# Editing a nanobody against Alba

The target is the DNA/RNA-binding protein Alba from the TACK group.

Target sequence: MSESSEAVILVGRKPTMNYVLATTMPLTEGKKVVLKARGRAISKAVDVAQVVTRRFIKEADIESINIGTEEGRVGQDGRPRSVSTIEITIAPKKGSKKK

Starting nanobody, numbered sequentially along the chain: EVQLVESGGGLVQPGGSLRLSCAASGRISDFNLMAWYRQAPGKGRELVAGIPQDGKIEYADSVKGRFTISRDNAKNTLYLQMNSLRPEDTAVYYCVAYRGDYDDDSDEFGITGEYWGQGTLVTVSS

Co-folded model of the target and the binder:
């Protein structure tokens, strides 16, 4: 039983297509990809997942989506800072029949 | 509007090298992503290497350490240097360029341009 490989991609300020490429490549190799994003980058992460699965690797599947909150360190002034998060797991599908 | 023309394919022995070129009619610096795909006989197209406008070059595991993608913006040309060629590298190689939507609206992103060359045949055979 081989160890399941997965690639973690932190979606940030680079253009969407950079992340599309970074996501597509491991999927073509049978690895899962976890797209992680915070705050404003969340929309971009969803775009990446959609572009990859609709245009680049159509047999890949969005396996899970987890949303959450990342709490900043609470200092002595008691000011926590929070940011929304998302983790999108994309899995390569196997066993798809081809003509 | 945009034309991509590949060249440099041919017959080569295992272990040999080839350099593929892809000449573009537009400025290659305007594309968000350029890539090389290949299609072996009877198989689907697979992504081999990609070079984004700004960011990390990516390679398929099957070619890492053997293939190098690069581009020369002054010559408007994308390259694929292929070393240590193997029979399983036999395929038609395609140059591809993508232009994405840069709209800041969250529901407006899409690929607004996708351009493919005609392909160049690489045959690796002893």
């Amino acid at each position: 039983m081989s160890e399941s490989s997965e690639a973690v991609i932190l979606v940030g300020r680079k253009p969407t297509m950079n992340y599309v490429l970074a996501t597509t490549m491991p999927l073509t190799e049978g690895k899962k990809v976890v797209l992680k994003a915070r705050g404003r980058a969340i929309s971009k992460a969803v775009d990446v997942a959609q572009v990859v699965t609709r245009r680049f690797i159509k047999e890949a599947d969005i396996e899970s989506i987890n949303i959450g909150t990342e709490e900043g360190r609470v200092g002595q002034d008691g000011r926590p800072r929070s940011v929304s998060t998302i983790e999108i797991t994309i899995a390569p599908k196997k066993g798809s029949k081809k003509k | 509007e945009v034309q991509l023309v590949e060249s440099g394919g041919g017959l080569v022995q295992p272990g040999g090298s080839l350099r593929l070129s892809c000449a573009a009619s537009g400025r290659i610096s305007d594309f968000n992503l350029m890539a090389w795909y290949r299609q072996a006989p009877g198989k689907g197209r697979e992504l081999v290497a990609g070079i984004p406008q700004d960011g990390k070059i990516e390679y398929a595991d099957s070619v890492k350490g053997r293939f190098t993608i690069s581009r020369d913006n002054a010559k408007n040309t994308l390259y694929l240097q292929m070393n240590s060629l193997r029979p399983e590298d036999t395929a038609v190689y395609y140059c591809v360029a993508y232009r994405g939507d840069y709209d800041d609206d969250s529901d407006e992103f899409g690929i607004t341009g996708e351009y493919w060359g005609q392909g160049t045949l690489v045959t690796v055979s002893s």

All structures and binding effects here are computed predictions, not measurements.

## Candidate 1

Q: With the starting nanobody as the template, which way does binding move on editing its Pro52 to Phe and Glu114 to Asp?

A: Downward: predicted binding deteriorates sharply. In the template, Pro52 in CDR2 rests against the target's Asn18 and Leu21, while Glu114 in CDR3 forms a salt bridge with target Arg55. The candidate cannot be placed reliably. Phe may be too bulky or Asp too short, but the effects are not separated.

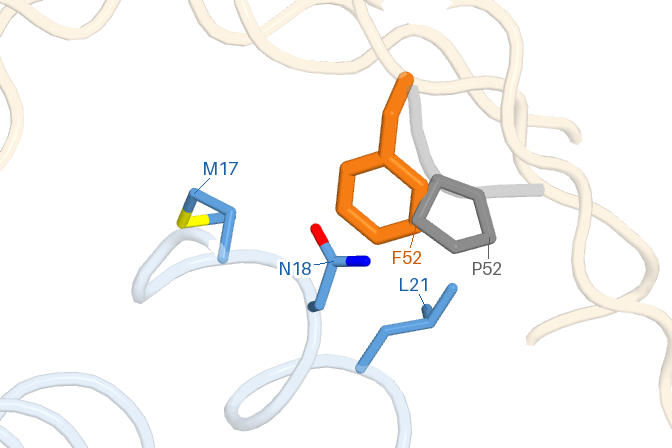
Pro52 to Phe beside target Met17, Asn18 and Leu21, with the old side chain gray, the new one orange and target residues blue. In every panel, a dashed line is a polar contact in that particular model; some don't hold up in repeat predictions, and the text doesn't count them.

## Candidate 2

Q: Is Tyr98 to Pro, together with Glu114 to Asp, deleterious to binding?

A: Yes, it is predicted to be highly deleterious. The template's Tyr98, in CDR3, lies against target Met17 and Phe56, and no dependable pose emerges for the candidate. Proline removes the aromatic ring and constrains the backbone, while the shorter Asp114 may again strain the bridge to target Arg55.

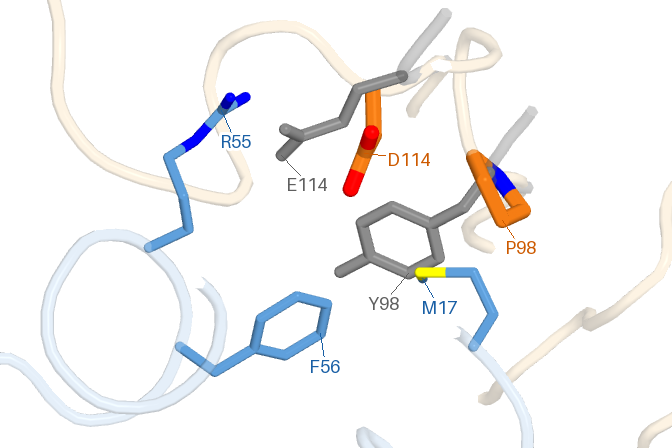
Tyr98 to Pro and Glu114 to Asp, laid onto the template's pose near target Met17, Arg55 and Phe56.

## Candidate 3

Q: With Ser106 to Trp and Ile111 to Trp, both in CDR3, would the nanobody lose grip?

A: Yes, its grip is expected to loosen. Ser106 has no lasting target contact, but Ile111 nestles among target Met17, Val51, Arg55 and Phe56. Tryptophan may fit that spot less well, although the candidate's placement is too uncertain to tell.

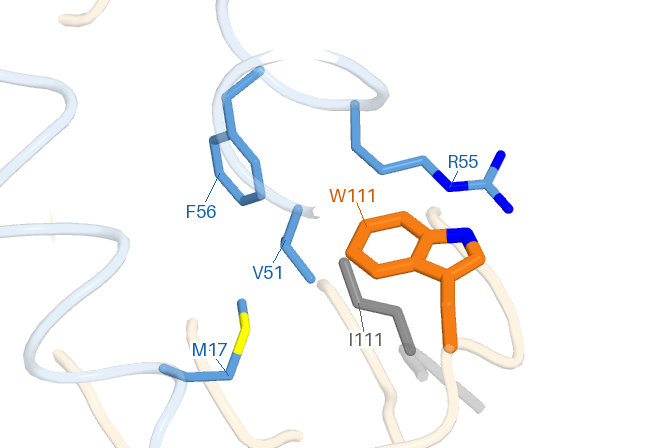
Ile111 to Trp among target Met17, Val51, Arg55 and Phe56.

## Candidate 4

Q: In which direction do Pro52 to Gly and Ile111 to Leu shift affinity?

A: Downward; predicted affinity drops steeply. Both original residues touch the target, and the model finds no convincing arrangement without them. Glycine gives up proline's ring and may loosen CDR2, while leucine branches differently from isoleucine beside target Met17 and Phe56. Either edit could be responsible.

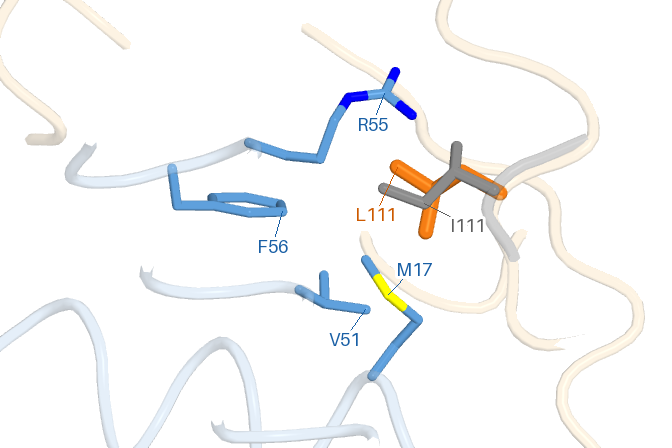
Ile111 to Leu, laid onto the template's pose near target Met17, Val51, Arg55 and Phe56.

## Candidate 5

Q: Would Gly50 to Val be a gain or a loss for binding?

A: A large predicted loss. Gly50 in CDR2 only grazes target Leu21 and Met25, yet this single edit leaves no reliable pose. There is probably little room for a side chain here, or the nanobody's local shape depends on glycine.

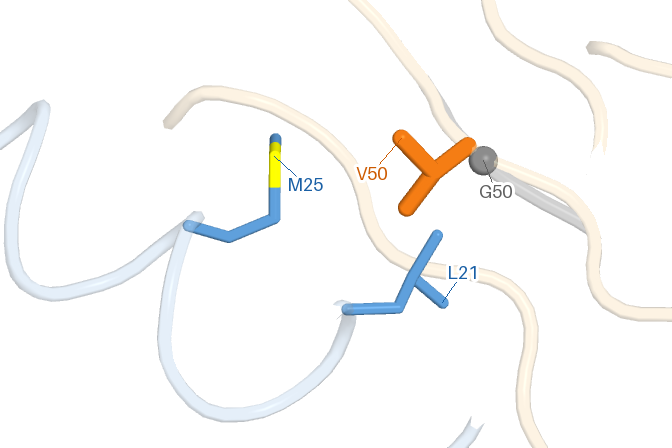
Gly50 to Val beside target Leu21 and Met25.

## Candidate 6

Q: What is the verdict on Glu58 to Gln?

A: Favourable: modelled binding improves, and this candidate becomes the template. Glu58 in CDR2 sits against target Leu21 and Ala22; Gln keeps both and adds target Met25. The two side chains are almost the same size, so the likely benefit is the removal of a charge from a hydrophobic helix face.

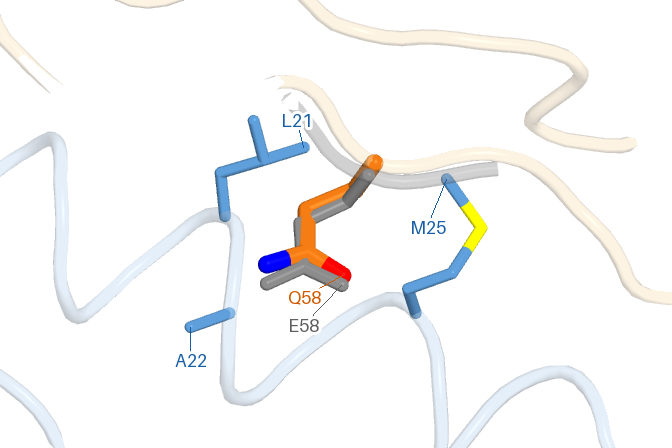
Glu58 to Gln beside target Leu21, Ala22 and Met25.

## Candidate 7

Q: For Leu33 to Gly with Phe109 to Trp, what is the direction of any change in binding?

A: Downward: computed binding deteriorates greatly. In the template, Leu33 in CDR1 meets target Met17, Leu21 and Phe56, and Phe109 in CDR3 meets target Asp47, Gln50 and Val51. The candidate has no trustworthy placement. Glycine may leave a hydrophobic gap, and tryptophan may crowd its neighbours.

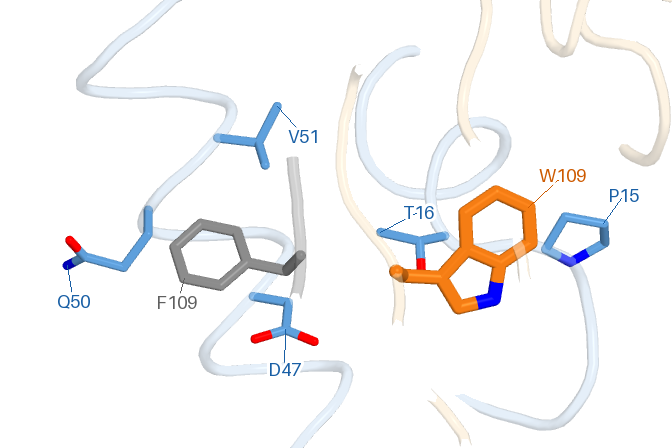
Phe109 to Trp, laid onto the template's pose near target Thr16, Asp47, Gln50 and Val51.

## Candidate 8

Q: Are Lys56 to Asp and Tyr102 to Asp deleterious to binding?

A: No; the pair is predicted to be advantageous, and both edits enter the template. Lys56 in CDR2 only brushes target Leu21, whereas Asp56 forms a salt bridge with target Lys14. Position 102 in CDR3 has no steady contact before or after, and binder Asp54 loses a backbone hydrogen bond to target Asn18. The new charge pairing is a plausible explanation, but it is not tested alone.

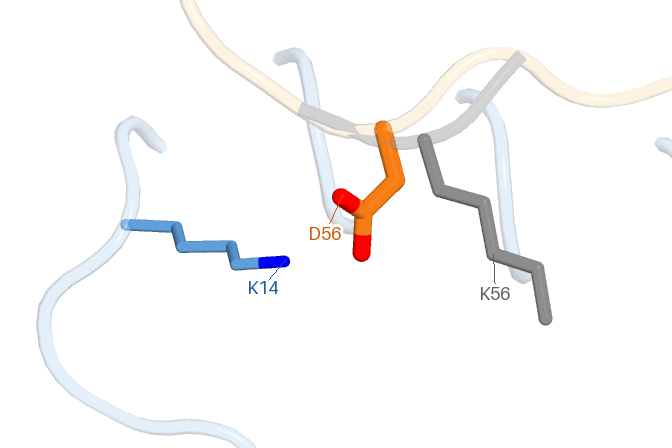
Lys56 to Asp beside target Lys14.

## Candidate 9

Q: Would Gly55 to Thr and Tyr98 to Val cost the nanobody its grip?

A: Yes, its modelled grip loosens considerably. Gly55 in CDR2 skims target Asn18, while Thr makes no stable contact. Val98 still reaches target Met17 and Phe56, but binder Ile111 loses Phe56, even as framework Leu47 gains target Leu21. The smaller valine may support this cluster poorly, or threonine may distort the CDR2 turn.

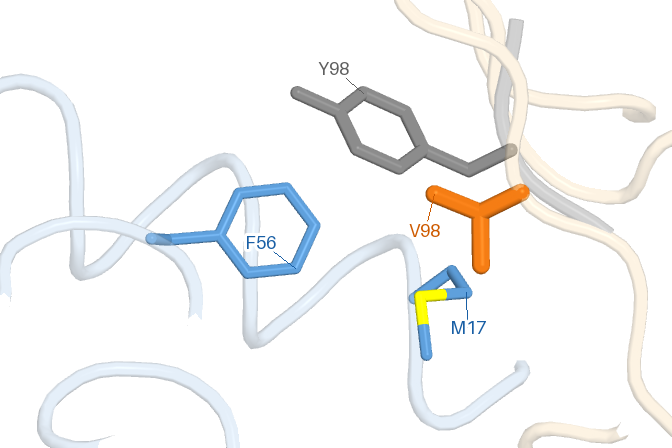
Tyr98 to Val beside target Met17 and Phe56.

## Candidate 10

Q: Which way do Pro52 to Asn and Gly100 to Ala shift affinity?

A: Upward; predicted affinity rises, and this candidate becomes the template. Asn52 retains proline's contacts with target Asn18 and Leu21 and adds a hydrogen bond to the backbone of target Met17. Binder Asp56 also gains a hydrogen bond to target Asn18. Position 100 in CDR3 has no persistent contact as either residue, although alanine could help by steadying the loop, so the credit stays with the pair.

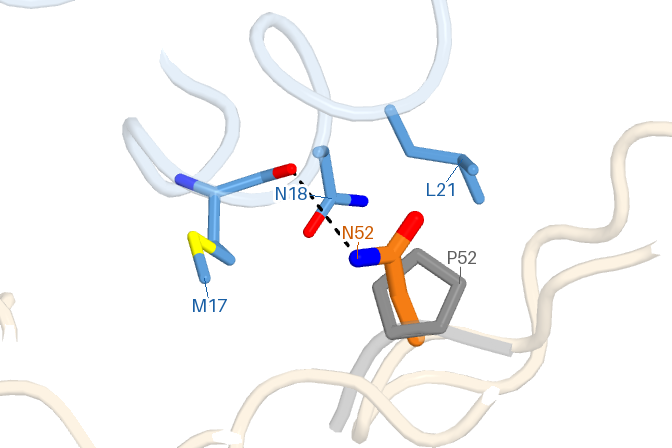
Pro52 to Asn beside target Met17, Asn18 and Leu21.

## Candidate 11

Q: Is Gln58 to Ile a gain or a loss?

A: A heavy loss in predicted binding. Gln58 lies across target Leu21, Ala22 and Met25, and with Ile the complex cannot be modelled confidently. Although the surface is hydrophobic, a shorter side chain that branches near the backbone may lack the reach and flexibility that Gln and Glu share.

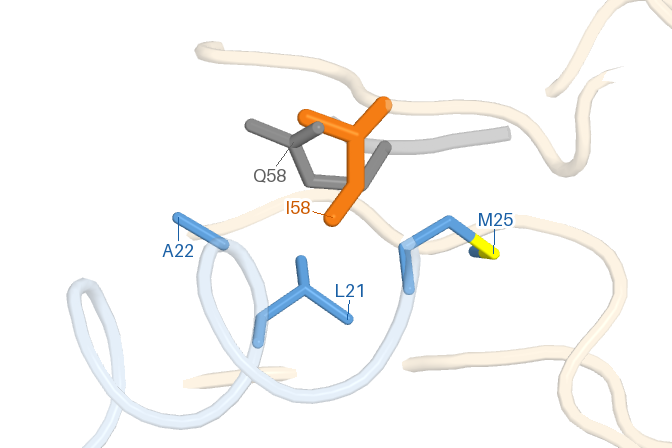
Gln58 to Ile beside target Leu21, Ala22 and Met25.

## Candidate 12

Q: What is the verdict on Gly50 to Ser with Asp104 to Thr?

A: Unfavourable, with much weaker predicted binding. The pose becomes uncertain. Asp104 in CDR3 has no regular target contact in the template, so suspicion falls on position 50, beside target Leu21 and Met25, where valine also fares badly. An effect of Thr104 on the loop remains possible.

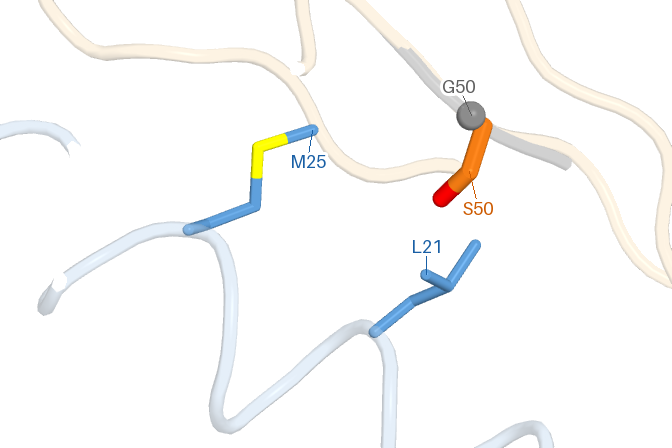
Gly50 to Ser beside target Leu21 and Met25.

## Candidate 13

Q: With Asp54 to Asn and Asp102 to Gln, which way does binding move?

A: Neither way: computed binding is about the same, and the template stays. Asn54 in CDR2 preserves the hydrogen bond that Asp54 makes to target Asn18. In the current template, Asp102 touches target Pro15 and Thr16 and hydrogen-bonds to the latter's side chain and backbone. Gln keeps those bonds without the packing, suggesting that polar groups matter more than negative charge at both positions.

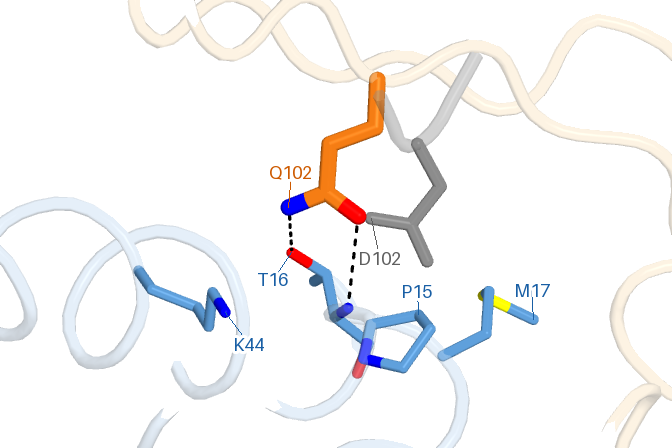
Asp102 to Gln near target Pro15, Thr16, Met17 and Lys44.

## Candidate 14

Q: Are Leu33 to Val and Asn52 to Arg deleterious?

A: Yes, severely so in the prediction. Val33 keeps target Met17 and Leu21 but loses Phe56. Arg52 lies against target Pro15 and Asn18, giving up Leu21 and the bond to Met17. The binder's Asn32 loses target Met17, its Asp54 loses the hydrogen bond and its Asp56 the salt bridge. New framework contacts with target Leu21, Thr28 and Glu29 suggest that the nanobody shifts, perhaps to accommodate arginine.

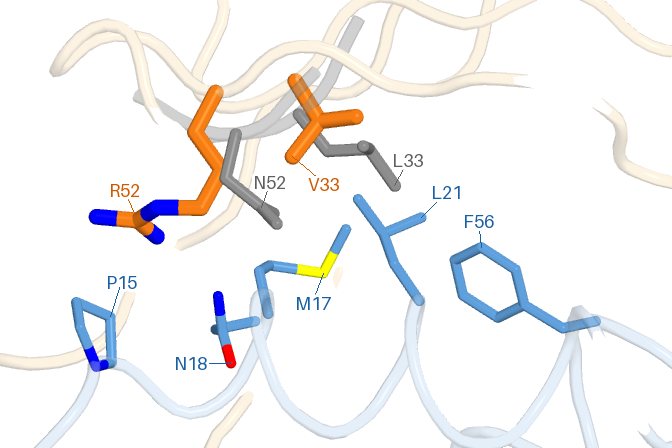
Asn52 to Arg and Leu33 to Val near target Pro15, Met17, Asn18, Leu21 and Phe56.

## Candidate 15

Q: If Asn52 to Tyr and Asp54 to Asn were made, would the nanobody lose grip?

A: Yes, its grip is expected to loosen greatly. Tyr52 still touches target Asn18 and Leu21, but bonds to the backbone of Asn18 instead of Met17. Asn54 disengages, binder Asn32 leaves target Met17, and the bridge to target Lys14 breaks as framework contacts rearrange. Since Asn54 is tolerated in candidate 13, the bulky tyrosine is the likelier cause.

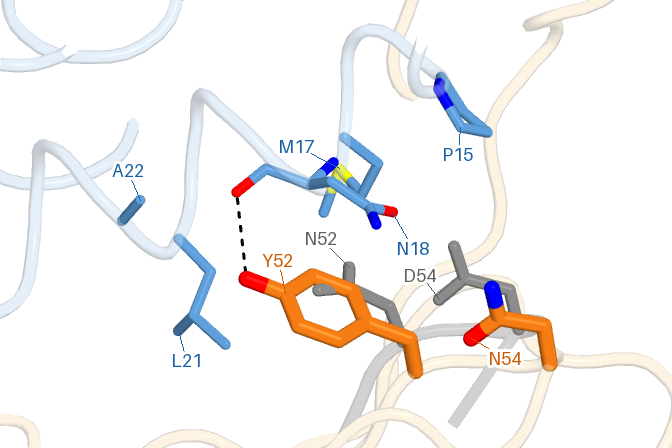
Asn52 to Tyr and Asp54 to Asn near target Pro15, Met17, Asn18 and Leu21.

## Candidate 16

Q: In which direction do Asp56 to Ile and Ile111 to Trp shift affinity?

A: Downward; modelled affinity falls a long way. Ile56 can form neither the salt bridge to target Lys14 nor the hydrogen bond to target Asn18. Trp111 keeps target Met17, Arg55 and Phe56 and adds Val51. The lost polar bonds probably matter, but Trp111 also appears in candidate 3 and may share the blame.

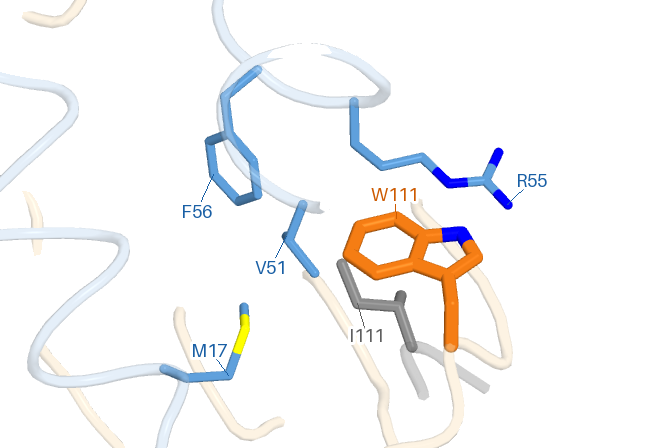
Ile111 to Trp beside target Met17, Val51, Arg55 and Phe56.

## Candidate 17

Q: Would Asn52 to Ile be a gain or a loss?

A: Neither one: predicted binding is about level, and the template keeps Asn. Ile52 gives up the backbone hydrogen bond but fits against target Met17, Asn18 and Leu21, while binder Tyr98 loses touch with Met17. Hydrophobic packing appears able to replace that bond when the side chain is of similar size.

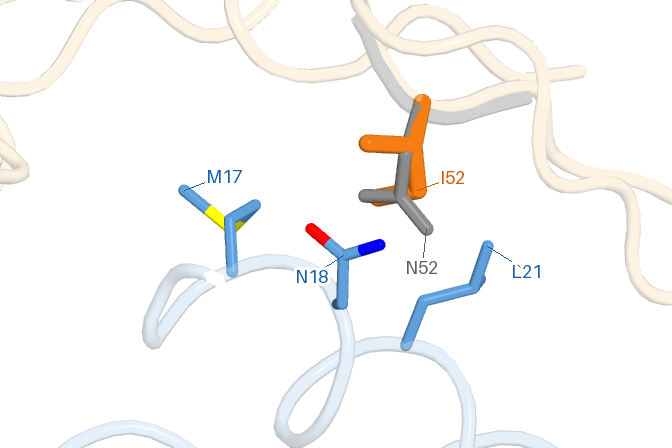
Asn52 to Ile beside target Met17, Asn18 and Leu21.

## Candidate 18

Q: What is the verdict on Gly50 to Ser with Asp102 to Arg?

A: Unfavourable, with far weaker computed binding. Ser50, like glycine, scarcely meets target Leu21 and Met25, and Arg102 abandons target Pro15 and Thr16. The binder's Asn32 loses target Met17, its Asn52 loses the bond to that residue, and its Leu33 loses target Phe56. Added framework contacts with target Leu21 and Thr28 do not compensate. Crowding by serine and the loss of Asp102's bonds could both contribute.

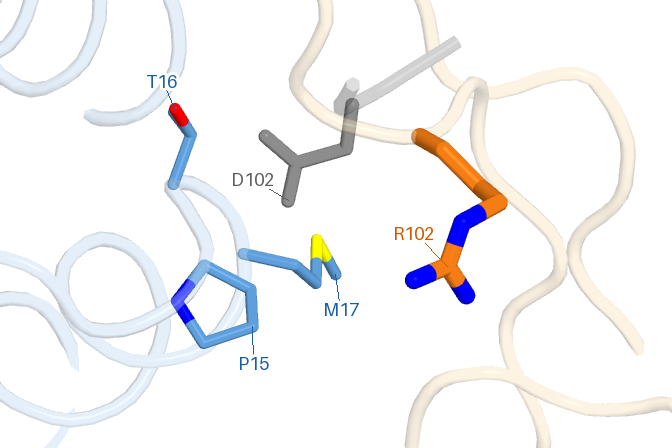
Asp102 to Arg near target Pro15, Thr16 and Met17.

## Candidate 19

Q: For Asp54 to Phe, what is the direction of any change in binding?

A: Downward: predicted binding deteriorates sharply. Phe54 leans on target Pro15 instead of hydrogen-bonding to target Asn18. Binder Asp56 also loses its bond to Asn18, and binder Asn52 loses both its contact there and its bond to target Met17. One large nonpolar ring seems to unsettle the surrounding polar network.

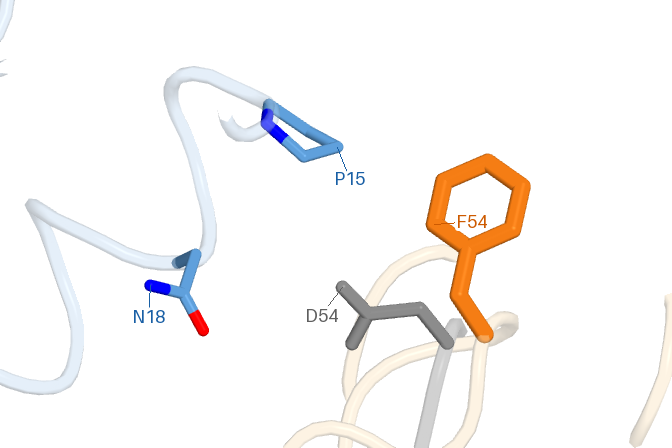
Asp54 to Phe beside target Pro15 and Asn18.

## The best design

Candidate 10 is the best overall, with far better predicted binding than the start. It carries Pro52 to Asn, Lys56 to Asp, Glu58 to Gln, Gly100 to Ala and Tyr102 to Asp.

Final sequence: EVQLVESGGGLVQPGGSLRLSCAASGRISDFNLMAWYRQAPGKGRELVAGINQDGDIQYADSVKGRFTISRDNAKNTLYLQMNSLRPEDTAVYYCVAYRADDDDDSDEFGITGEYWGQGTLVTVSS

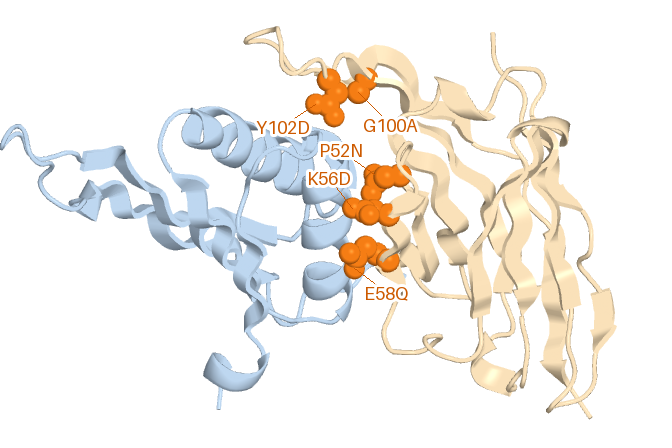
The final complex, with the target pale blue, the binder pale orange and the side chains that differ from the start as orange spheres.

## What Alba wants from a binder

The predictions favor hydrophobic cover for the target's helical surface around Met17, Leu21, Val51 and Phe56, supplied by the binder's Leu33, Tyr98, Phe109 and Ile111. Every candidate altering these fares worse, though always with a second edit present. Binder Leu47 extends the cover to target Thr24 and Met25, while binder Asp61 and Glu114 pair with target Lys31 and Arg55.

In CDR2, the predictions favor Gly at 50, a medium-sized Asn or Ile at 52, a small hydrogen-bonding residue at 54 facing target Asn18, Asp at 56 facing target Lys14, and a neutral, flexible Gln at 58. In CDR3, Asp or Gln at 102 can bond to target Thr16.

The clearest things to avoid, each modelled alone, are Val at 50, Phe at 54 and Ile at 58. Paired edits also argue against Ser at 50, Gly or bulky residues at 52, Ile at 56, Arg at 102 and Asp at 114. New contacts at the framework edge are not predicted to repay those lost around target Met17 and Asn18.